# A nanobody against a UPAR/Ly6 domain protein

An aspartate in a loop of the target sits where the starting nanobody's CDR2 meets it, offering both a charged side chain and backbone for hydrogen bonds. The target is a UPAR/Ly6 domain-containing protein from Opisthorchiidae, and the sequence may be just one domain of it. All structures and outcomes here are computed predictions, with no experimental check.

Target sequence: MIIFLFAALVLKASQAQDDGPRFSCYHTRDLNFNPDTATILPNCQNCVLEETFSAGRLIAVNRLCVGKTCQSFQHVYNGNGQNRYCCTSQLCNVDKETAEKCRT

Starting nanobody: QVQLVETGGGLVQAGGSLRLSCAASGRTSGISIMAWFRQAPGTEREFVALINRGGKTAYADSVKGRFVISRDNDKNMAYLQMNSLKSEDTAIYYCGARDYKLRPSSNYYDPMDYWGQGTQVTVSS

Predicted structure:
């Protein structure tokens, strides 16, 4: 009986630590980002800034509120592809420089 | 340079209401975000609410539905209306502000560019 109670407490504590800290993130796909009017979502585990390049030009920047799974990558080749910056600070996806300094 | 000054803290009974004010002064034209954070003894500073210049808001789950953030852009003021106060709301409340033109220092991850010195809110049962 005592052993079962001890095991239950350990499992509960272990699961609580998986939540981690939460942040607010910009969440918008607008053609022109404006931090004064952009939608902000709370309780995100990661913020994302994702750049899309075509023919050597930056054609889109997406800002997302996402959960636990977020992987940064730099996949722009011959002027085409995407760069993704995952970051864990309040509103860190405001721009590339901030997202890079707050990158996980 | 921006300075933030909080007012309106005090002692209030559980179930009561309190309104905090934050006045921003100095070079305020670049301030996009105004926010409230709080810190109880023995804890880390935690997010409460934020508002951008266009009025979009975000709240911590623990205060959603009870607290309302607002701002007056012409006066460079932010407000926190705190309703249905609980003993766990007892903390020092800090105003924060973020300038969209500033870049963070190299290894520093501060969520706000400017902080006030805080105002005490005490909720008695």
């Amino acid at each position: 009986m005592i052993i079962f109670l001890f095991a239950a407490l350990v499992l509960k504590a272990s699961q609580a630590q998986d939540d981690g800290p939460r942040f607010s993130c910009y969440h918008t796909r607008d053609l022109n980002f404006n931090p004064d009017t952009a939608t902000i979502l709370p309780n995100c585990q990661n913020c994302v800034l994702e750049e899309t390049f075509s023919a050597g030009r930056l054609i889109a920047v997406n800002r997302l509120c996402v959960g636990k799974t977020c992987q940064s990558f730099q996949h722009v080749y011959n002027g085409n592809g995407q760069n993704r910056y995952c970051c864990t600070s309040q509103l860190c996806n405001v721009d590339k420089e901030t997202a890079e300094k707050c990158r996980t | 340079q921006v300075q933030l000054v909080e007012t309106g803290g005090g002692l209030v009974q559980a179930g009561g209401s309190l309104r905090l004010s934050c006045a921003a002064s100095g070079r305020t034209s670049g301030i996009s975000i105004m926010a409230w954070f709080r810190q109880a003894p023995g804890t880390e500073r935690e997010f409460v609410a934020l508002i951008n210049r266009g009025g979009k808001t975000a709240y911590a789950d623990s205060v959603k539905g009870r607290f309302v953030i607002s701002r007056d852009n012409d006066k460079n003021m932010a407000y926190l209306q705190m309703n249905s106060l609980k003993s766990e709301d007892t903390a020092i409340y800090y105003c924060g502000a973020r300038d969209y033109k500033l870049r963070p220092s190299s290894n520093y991850y501060d969520p706000m560019d400017y902080w006030g010195q805080g105002t005490q809110v005490t909720v008695s049962s």

Residues are numbered sequentially along each chain, without an antibody numbering scheme. At the start, the binder's Asn52, Arg53 and Gly54 gather around target Asp36, while CDR3 reaches target Pro35, Gln90 and a helix containing Glu97. Every edit is in the binder, and each round is compared with the reference, the best design up to that point.

## The edge of CDR2 and the back of CDR3

Round 1 combines Ala58Leu with Tyr109Ser and scores below the starting design. Ala58 in CDR2 rests against target Pro42, while Tyr109 in CDR3 has no consistent contact. The variant cannot be placed reliably. Leucine may crowd a spot that fits a methyl group, but the lost aromatic ring could matter as well.

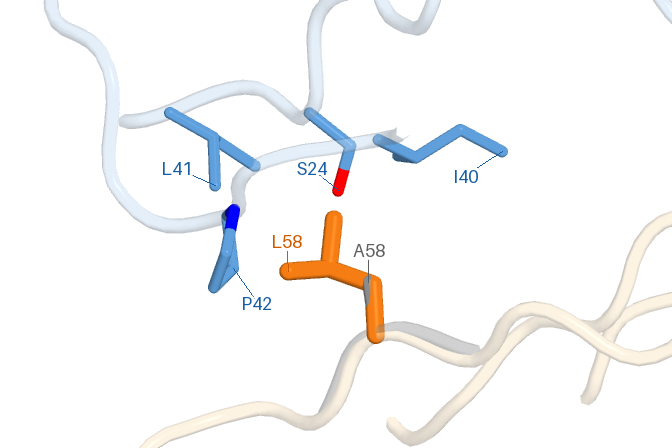
Ala58Leu, overlaid on the earlier pose near target Ile40 and Pro42, with the old side chain gray, the new one orange and target residues blue. Throughout, dashed lines are the polar contacts of just the one model drawn; some don't hold up in repeat predictions, and the text doesn't count them.

In round 2, Tyr108Ser is predicted to improve binding, and it becomes the reference. Neither side chain at this CDR3 position holds a steady contact. However, the neighbouring Tyr109 now lies against target Ser89 and hydrogen bonds to the backbone of target Gln90. Removing one bulky ring may let the next one settle.

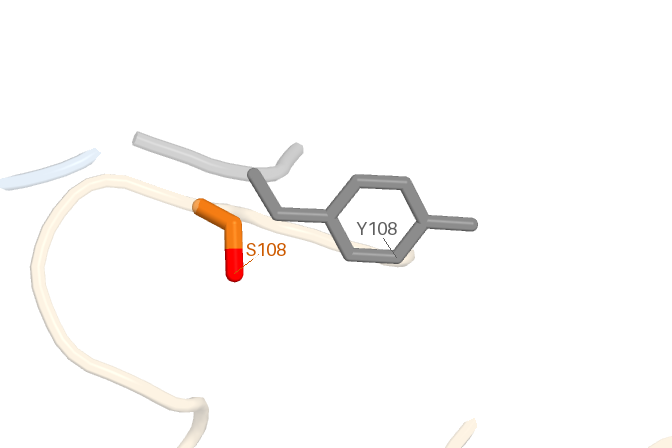
Tyr108Ser, with no target residue near enough to draw.

## The Asp36 loop and the base of CDR3

Round 3 pairs Asn52Leu with Pro111Tyr, giving a better predicted binder, and both edits are carried forward. Asn52 hydrogen bonds to the backbone of target Pro35, Asp36 and Ala38. Leucine cannot do this, though it still packs against target Asp36 and Ile40. In CDR3, Tyr111 gives up the proline's contact with target Gln90.

Elsewhere, binder Tyr100 gains packing and a hydrogen bond with target Tyr26, and Tyr109 reaches target Pro21, while Leu50 and Ala58 lose their contacts. The CDR3 gains may outweigh the CDR2 losses, but neither edit can be credited alone.

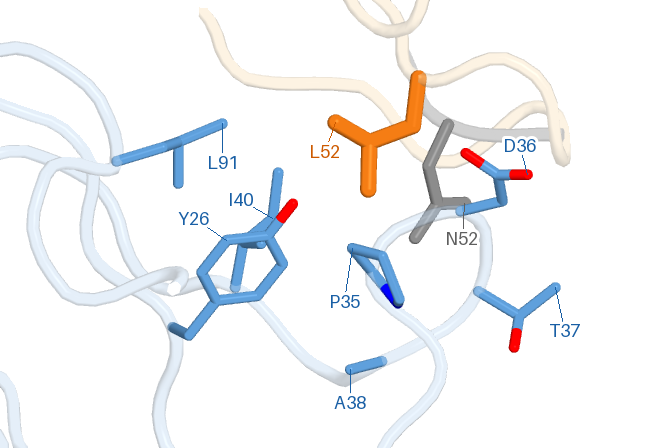
Asn52Leu beside target Pro35, Asp36, Ala38 and Ile40.

Met112Tyr, alone in round 4, scores far below the reference. Met112 lies toward the base of CDR3 with no steady target contact, and the variant has no dependable pose. The contacts do not explain the drop.

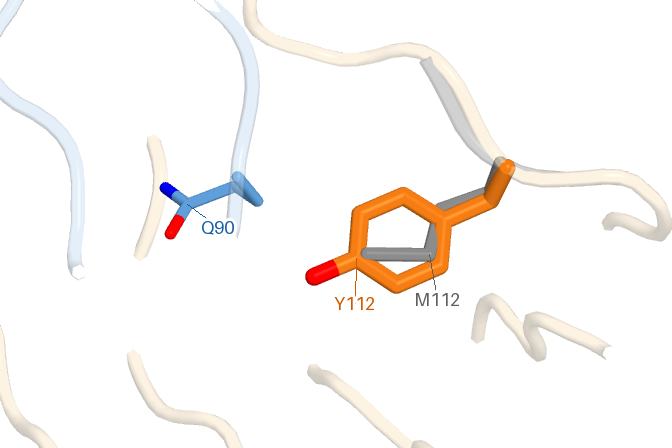
Met112Tyr near target Gln90.

With Leu52Trp and Tyr109Asp, round 5 yields a much poorer predicted binder. In the reference, Leu52 sits against target Asp36 and Ile40, and Tyr109 against target Pro21 and Phe23. No convincing complex emerges after the edits. Tryptophan may be too large for the loop, and aspartate is a poor substitute for a ring on a nonpolar surface.

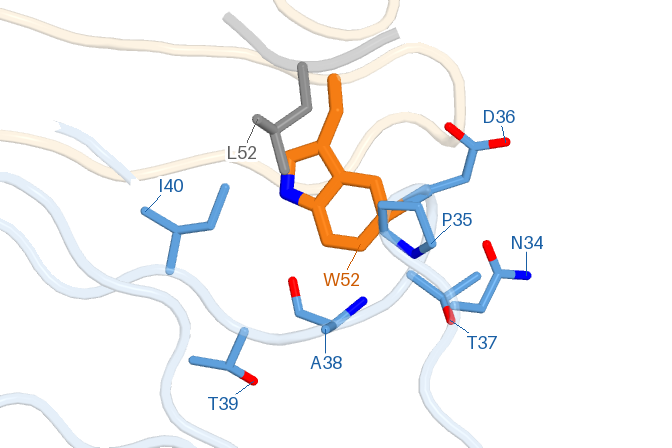
Leu52Trp at the target loop from Asn34 to Ile40.

Round 6 brings together Leu52Asn, Asp99Ser and Met112Tyr, which are predicted to improve binding and form the new reference. The restored Asn52 again bonds to the backbone of target Pro35, Asp36 and Ala38. Positions 99 and 112 in CDR3 make no steady contact before or after.

The pose shifts. Binder Ser32 and Arg53 bond to the backbone of target Pro35 and Asp36 respectively, Leu50 moves from target Leu91 to Ile40, and Phe47 and Tyr109 leave target Gln90 and Pro21. The recovered hydrogen bonds are a plausible source of the gain, though no edit is isolated. Tyr112, so costly in round 4, is tolerated in this company.

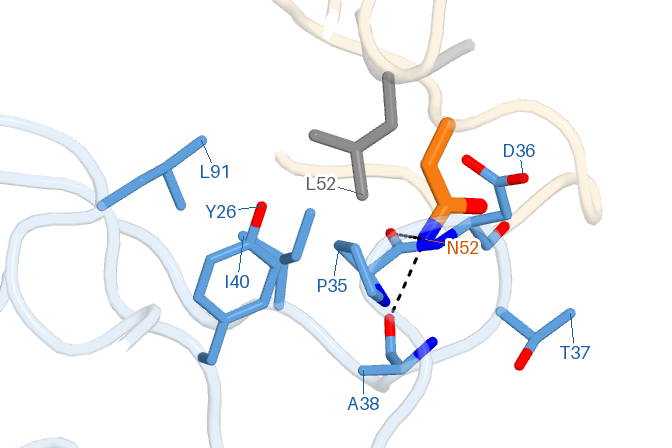
Leu52Asn next to target Pro35, Asp36, Ala38 and Ile40.

Asn52Gln, Ala58Pro and Tyr100Phe make up round 7, which scores far below the reference. No pose is trustworthy, and each edit has a possible cost. Glutamine holds the amide farther out than the target loop may allow. Proline could distort the backbone where Ala58 meets target Pro42. Phenylalanine keeps the ring that contacts target Tyr26, Pro35 and Val94, but lacks the hydroxyl for bonding to Tyr26.

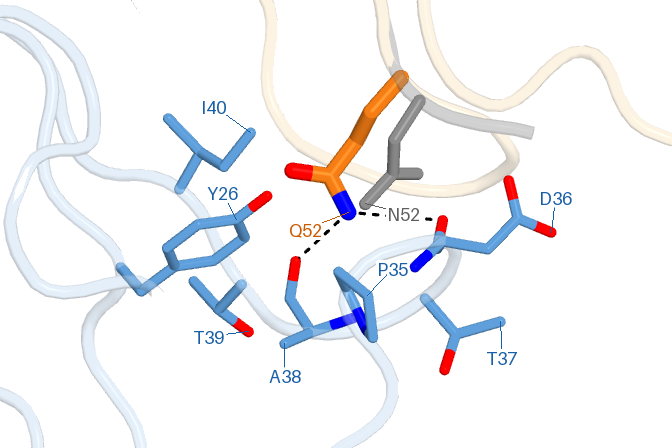
Asn52Gln among target Tyr26, Pro35, Asp36 and Ala38.

Round 8 tries Asn52Leu with Tyr59Gln and is predicted to impair binding. Leu52 again keeps the packing but loses the hydrogen bonds, and binder Ser32 and Arg53 lose their bonds to the target backbone too. Leu50 returns to target Leu91, undoing more of the round 6 shift. Tyr59 in CDR2 only grazes target Pro42 and Asn43, and Gln59 has no steady contact. Read alongside round 3, this suggests that leucine can be accommodated at position 52 without being an advantage in itself.

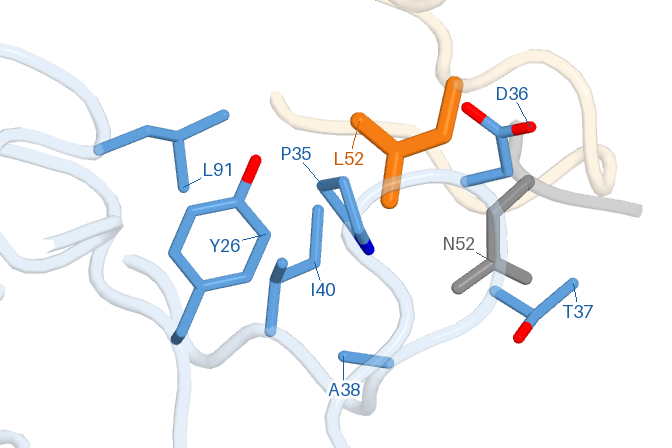
Asn52Leu facing target Pro35, Asp36, Ala38 and Ile40.

## The Ile40 patch and the Glu97 helix

In round 9, Leu50Ala and Asn52Gly produce a far poorer predicted binder. Leu50 in CDR2 covers target Ile40, and Asn52 both touches that residue and bonds to the adjoining loop. The trimmed variant finds no reliable placement, probably because it removes nonpolar packing and hydrogen bonding together.

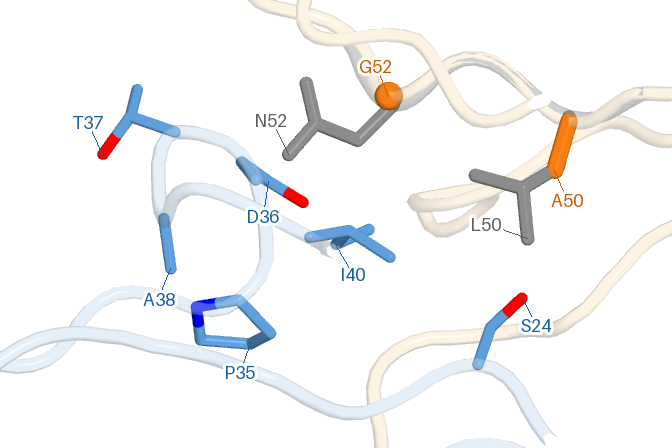
Leu50Ala and Asn52Gly, overlaid on the earlier pose near target Asp36, Ala38 and Ile40.

Round 10, Arg103Met with Ser108Ala, is predicted to impair binding severely. Arg103 in CDR3 forms a salt bridge with target Glu97, and Ser108 brushes target Asp95 and Glu97. The variant's pose is uncertain. Replacing a charge and a hydroxyl with nonpolar groups probably suits this acidic patch poorly.

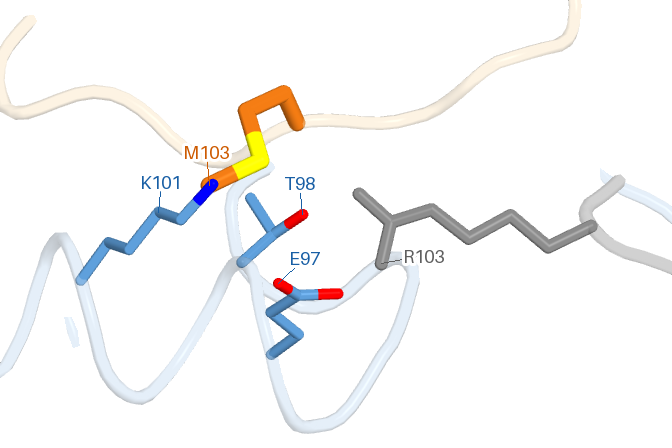
Arg103Met, overlaid on the earlier pose beside target Glu97, Thr98 and Lys101.

The edits of round 11, Leu50Gln and Lys56Asn, score below the reference. Gln50 trades packing on target Ile40 for a hydrogen bond to target Ser24. Asn56 in CDR2 keeps the lysine's contacts with target Ala38 and Thr39 and adds a bond to the backbone of target Thr37. New hydrogen bonds must repay the cost of shedding water, and these may not compensate for the lost nonpolar contact.

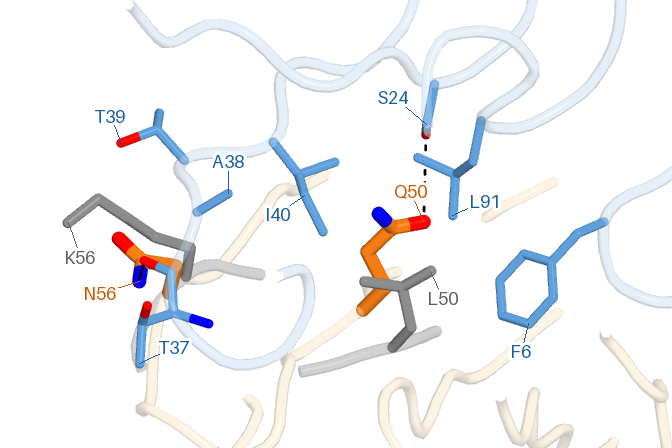
Leu50Gln and Lys56Asn near target Ser24, Thr37, Ala38, Thr39 and Ile40.

## The rim of the interface

Round 12 makes Tyr59Thr and Tyr111His, and the result scores far below the reference. Position 59 remains marginal, close to target Pro42. Tyr111 only skims target Thr98, whereas His111 packs against target Ser89 and hydrogen bonds to it. Binder Lys101 and Leu102 also pick up target Asp95 and Thr98. However, binder Ser32 and Arg53 lose their bonds to the backbone of the Asp36 loop, and Lys56 leaves target Thr39. The new CDR3 contacts may come at the expense of the fit on that loop.

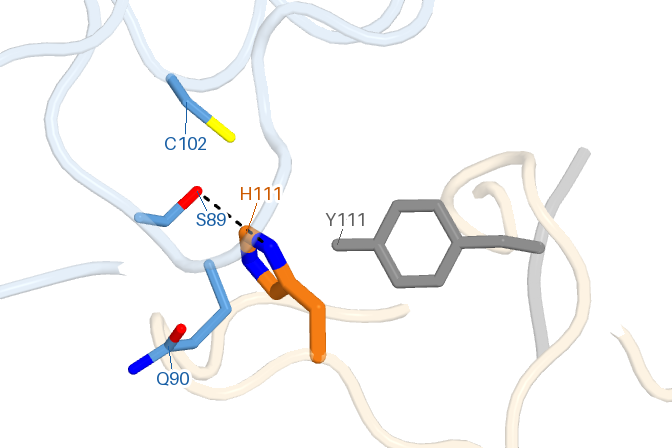
Tyr111His near target Ser89 and Gln90, with the old binder overlaid on the new pose.

Arg53Tyr and Arg103Tyr in round 13 give a poorer predicted binder. Tyr53 preserves the packing and the backbone hydrogen bond with target Asp36. Tyr103 loses the salt bridge to target Glu97 and has no steady partner. That is the visible loss, although both edits remove positive charge near acidic target residues.

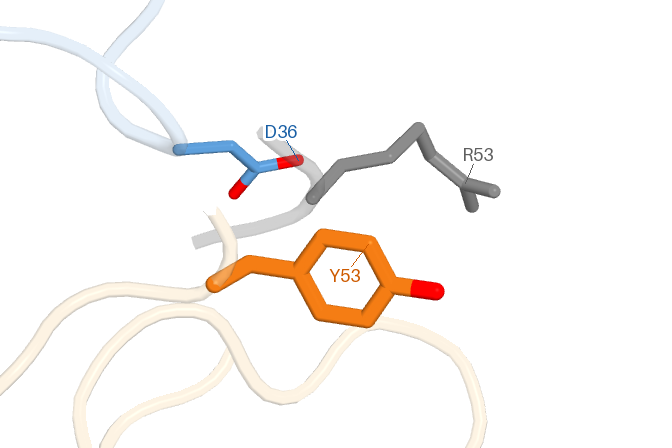
Arg53Tyr beside target Asp36.

Round 14 introduces Leu102Lys and Ser105Asn, scores above the reference and replaces it. Neither CDR3 position has a steady target contact before or after. Binder Arg53 even loses its backbone bond to target Asp36, and Lys56 its contact with target Thr39. The gain is not explained by the contacts, though lysine may suit an exposed position better than leucine does.

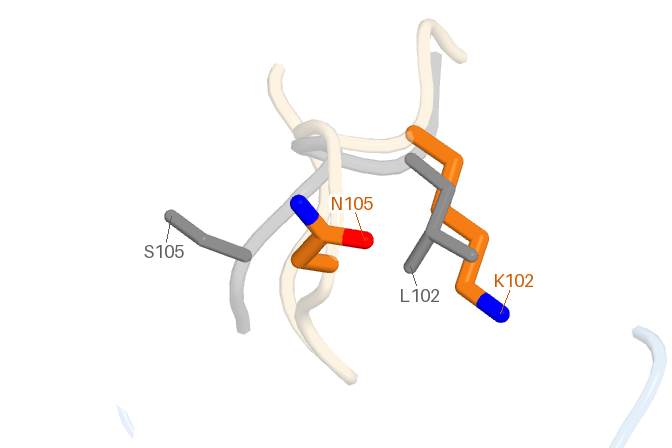
Leu102Lys and Ser105Asn, with no target residue within drawing range.

## The Pro35 to Ala38 backbone

Asn52Val, the only edit in round 15, is predicted to impair binding greatly. Valine still touches target Asp36 but cannot bond to the backbone of target Pro35, Asp36 and Ala38. Binder Lys56 gains a hydrogen bond to target Thr39, but Ile33, Arg98 and Ser108 lose their contacts with target Leu91, Gln90 and Glu97. This single change suggests that the asparagine helps position the whole binder.

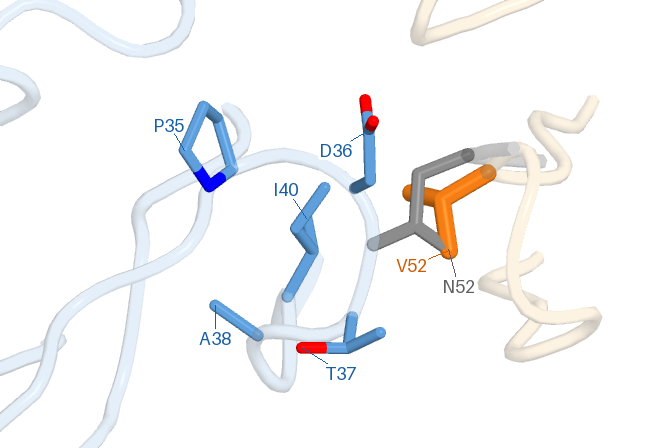
Asn52Val against target Pro35, Asp36, Ala38 and Ile40.

Round 16 changes CDR2 through Asn52Arg, Gly54Ser and Gly55Val, yielding a much poorer predicted binder. In the reference, Asn52 holds the target loop, Gly54 bonds backbone to backbone with target Asp36, and Gly55 has no steady contact. The variant cannot be docked with confidence. Arginine may not fit, and the turn may need backbone angles that glycine adopts most easily.

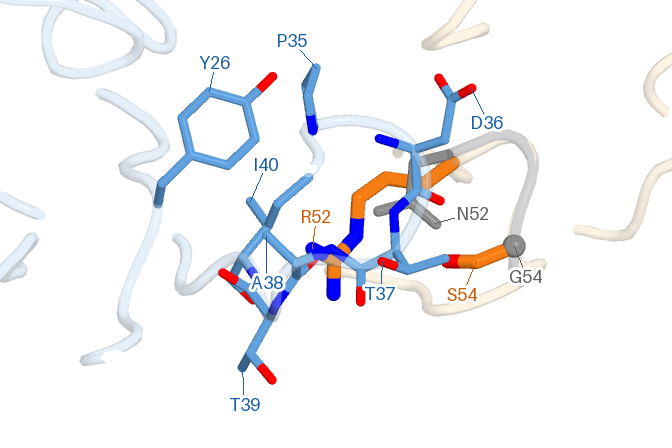
Asn52Arg and Gly54Ser, overlaid on the earlier pose by target Pro35, Asp36 and Ala38.

In round 17, Ser32Asn, Leu50Thr and Tyr59Gln score far below the reference. Asn32 in CDR1 keeps the serine's hydrogen bond to target Asp36 but loses the one to the backbone of target Pro35. Thr50 still meets target Ile40, and Gln59 stays peripheral. Binder Asn52 and Asp61 gain contacts with target Ile40 and Asn43, while Ser108 loses its bond to target Glu97. The lost bonds and the smaller side chain at position 50 may all contribute.

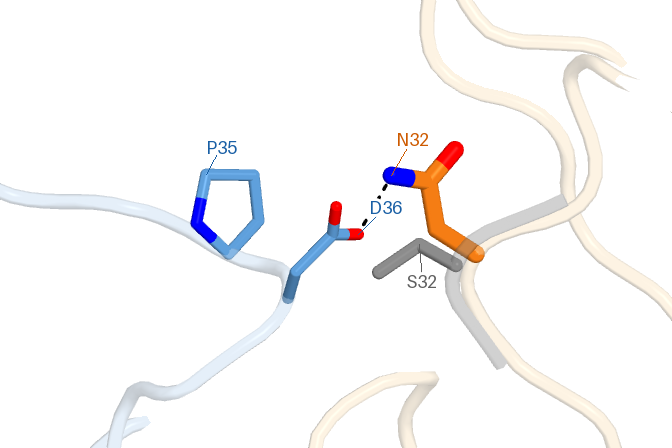
Ser32Asn next to target Pro35 and Asp36.

## The whole interface

The best design overall comes from round 14. It is a far better predicted binder than the start, and its interface is modelled with confidence. It carries Asp99Ser, Leu102Lys, Ser105Asn, Tyr108Ser, Pro111Tyr and Met112Tyr. All lie in CDR3, and only Ser108 has a steady target contact, so much of the benefit is probably indirect.

Final nanobody: QVQLVETGGGLVQAGGSLRLSCAASGRTSGISIMAWFRQAPGTEREFVALINRGGKTAYADSVKGRFVISRDNDKNMAYLQMNSLKSEDTAIYYCGARSYKKRPNSNSYDYYDYWGQGTQVTVSS

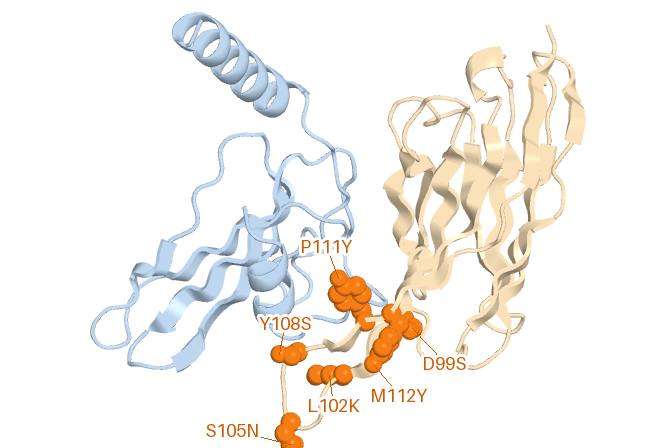
The final complex, with the target pale blue, the binder pale orange and side chains that differ from the start as orange spheres.

The predictions favor a binder that offers short polar groups to the backbone of the target's Asp36 loop. Asparagine at binder position 52 has the clearest support, flanked by Ser32 and Gly54, with Arg53 pairing with the aspartate's charge. Nonpolar contacts surround this centre: binder Leu50 on target Ile40, the small Ala58 on Ile40 and Pro42, and Ile33 on Leu91. Binder Asp61 and Arg98 add hydrogen bonds to target Asn43 and the Gln90 backbone.

In CDR3, the favored designs keep Tyr100, which bonds to target Tyr26, and Tyr109, and both rings end up on target Pro35 and Val94. The small, polar Ser108 bonds to target Glu97. Both variants lacking Arg103 fare worse, though in the final model it sits near the like-charged target Lys101 and no longer bridges to Glu97.

The predictions argue against valine at position 52 and, less certainly because other edits come along, against glycine or long and bulky side chains there. With the same caveat, they disfavor making Leu50 smaller or polar, replacing Tyr59 or Tyr109, and adding contacts at the rim while loosening the hold on the Asp36 loop.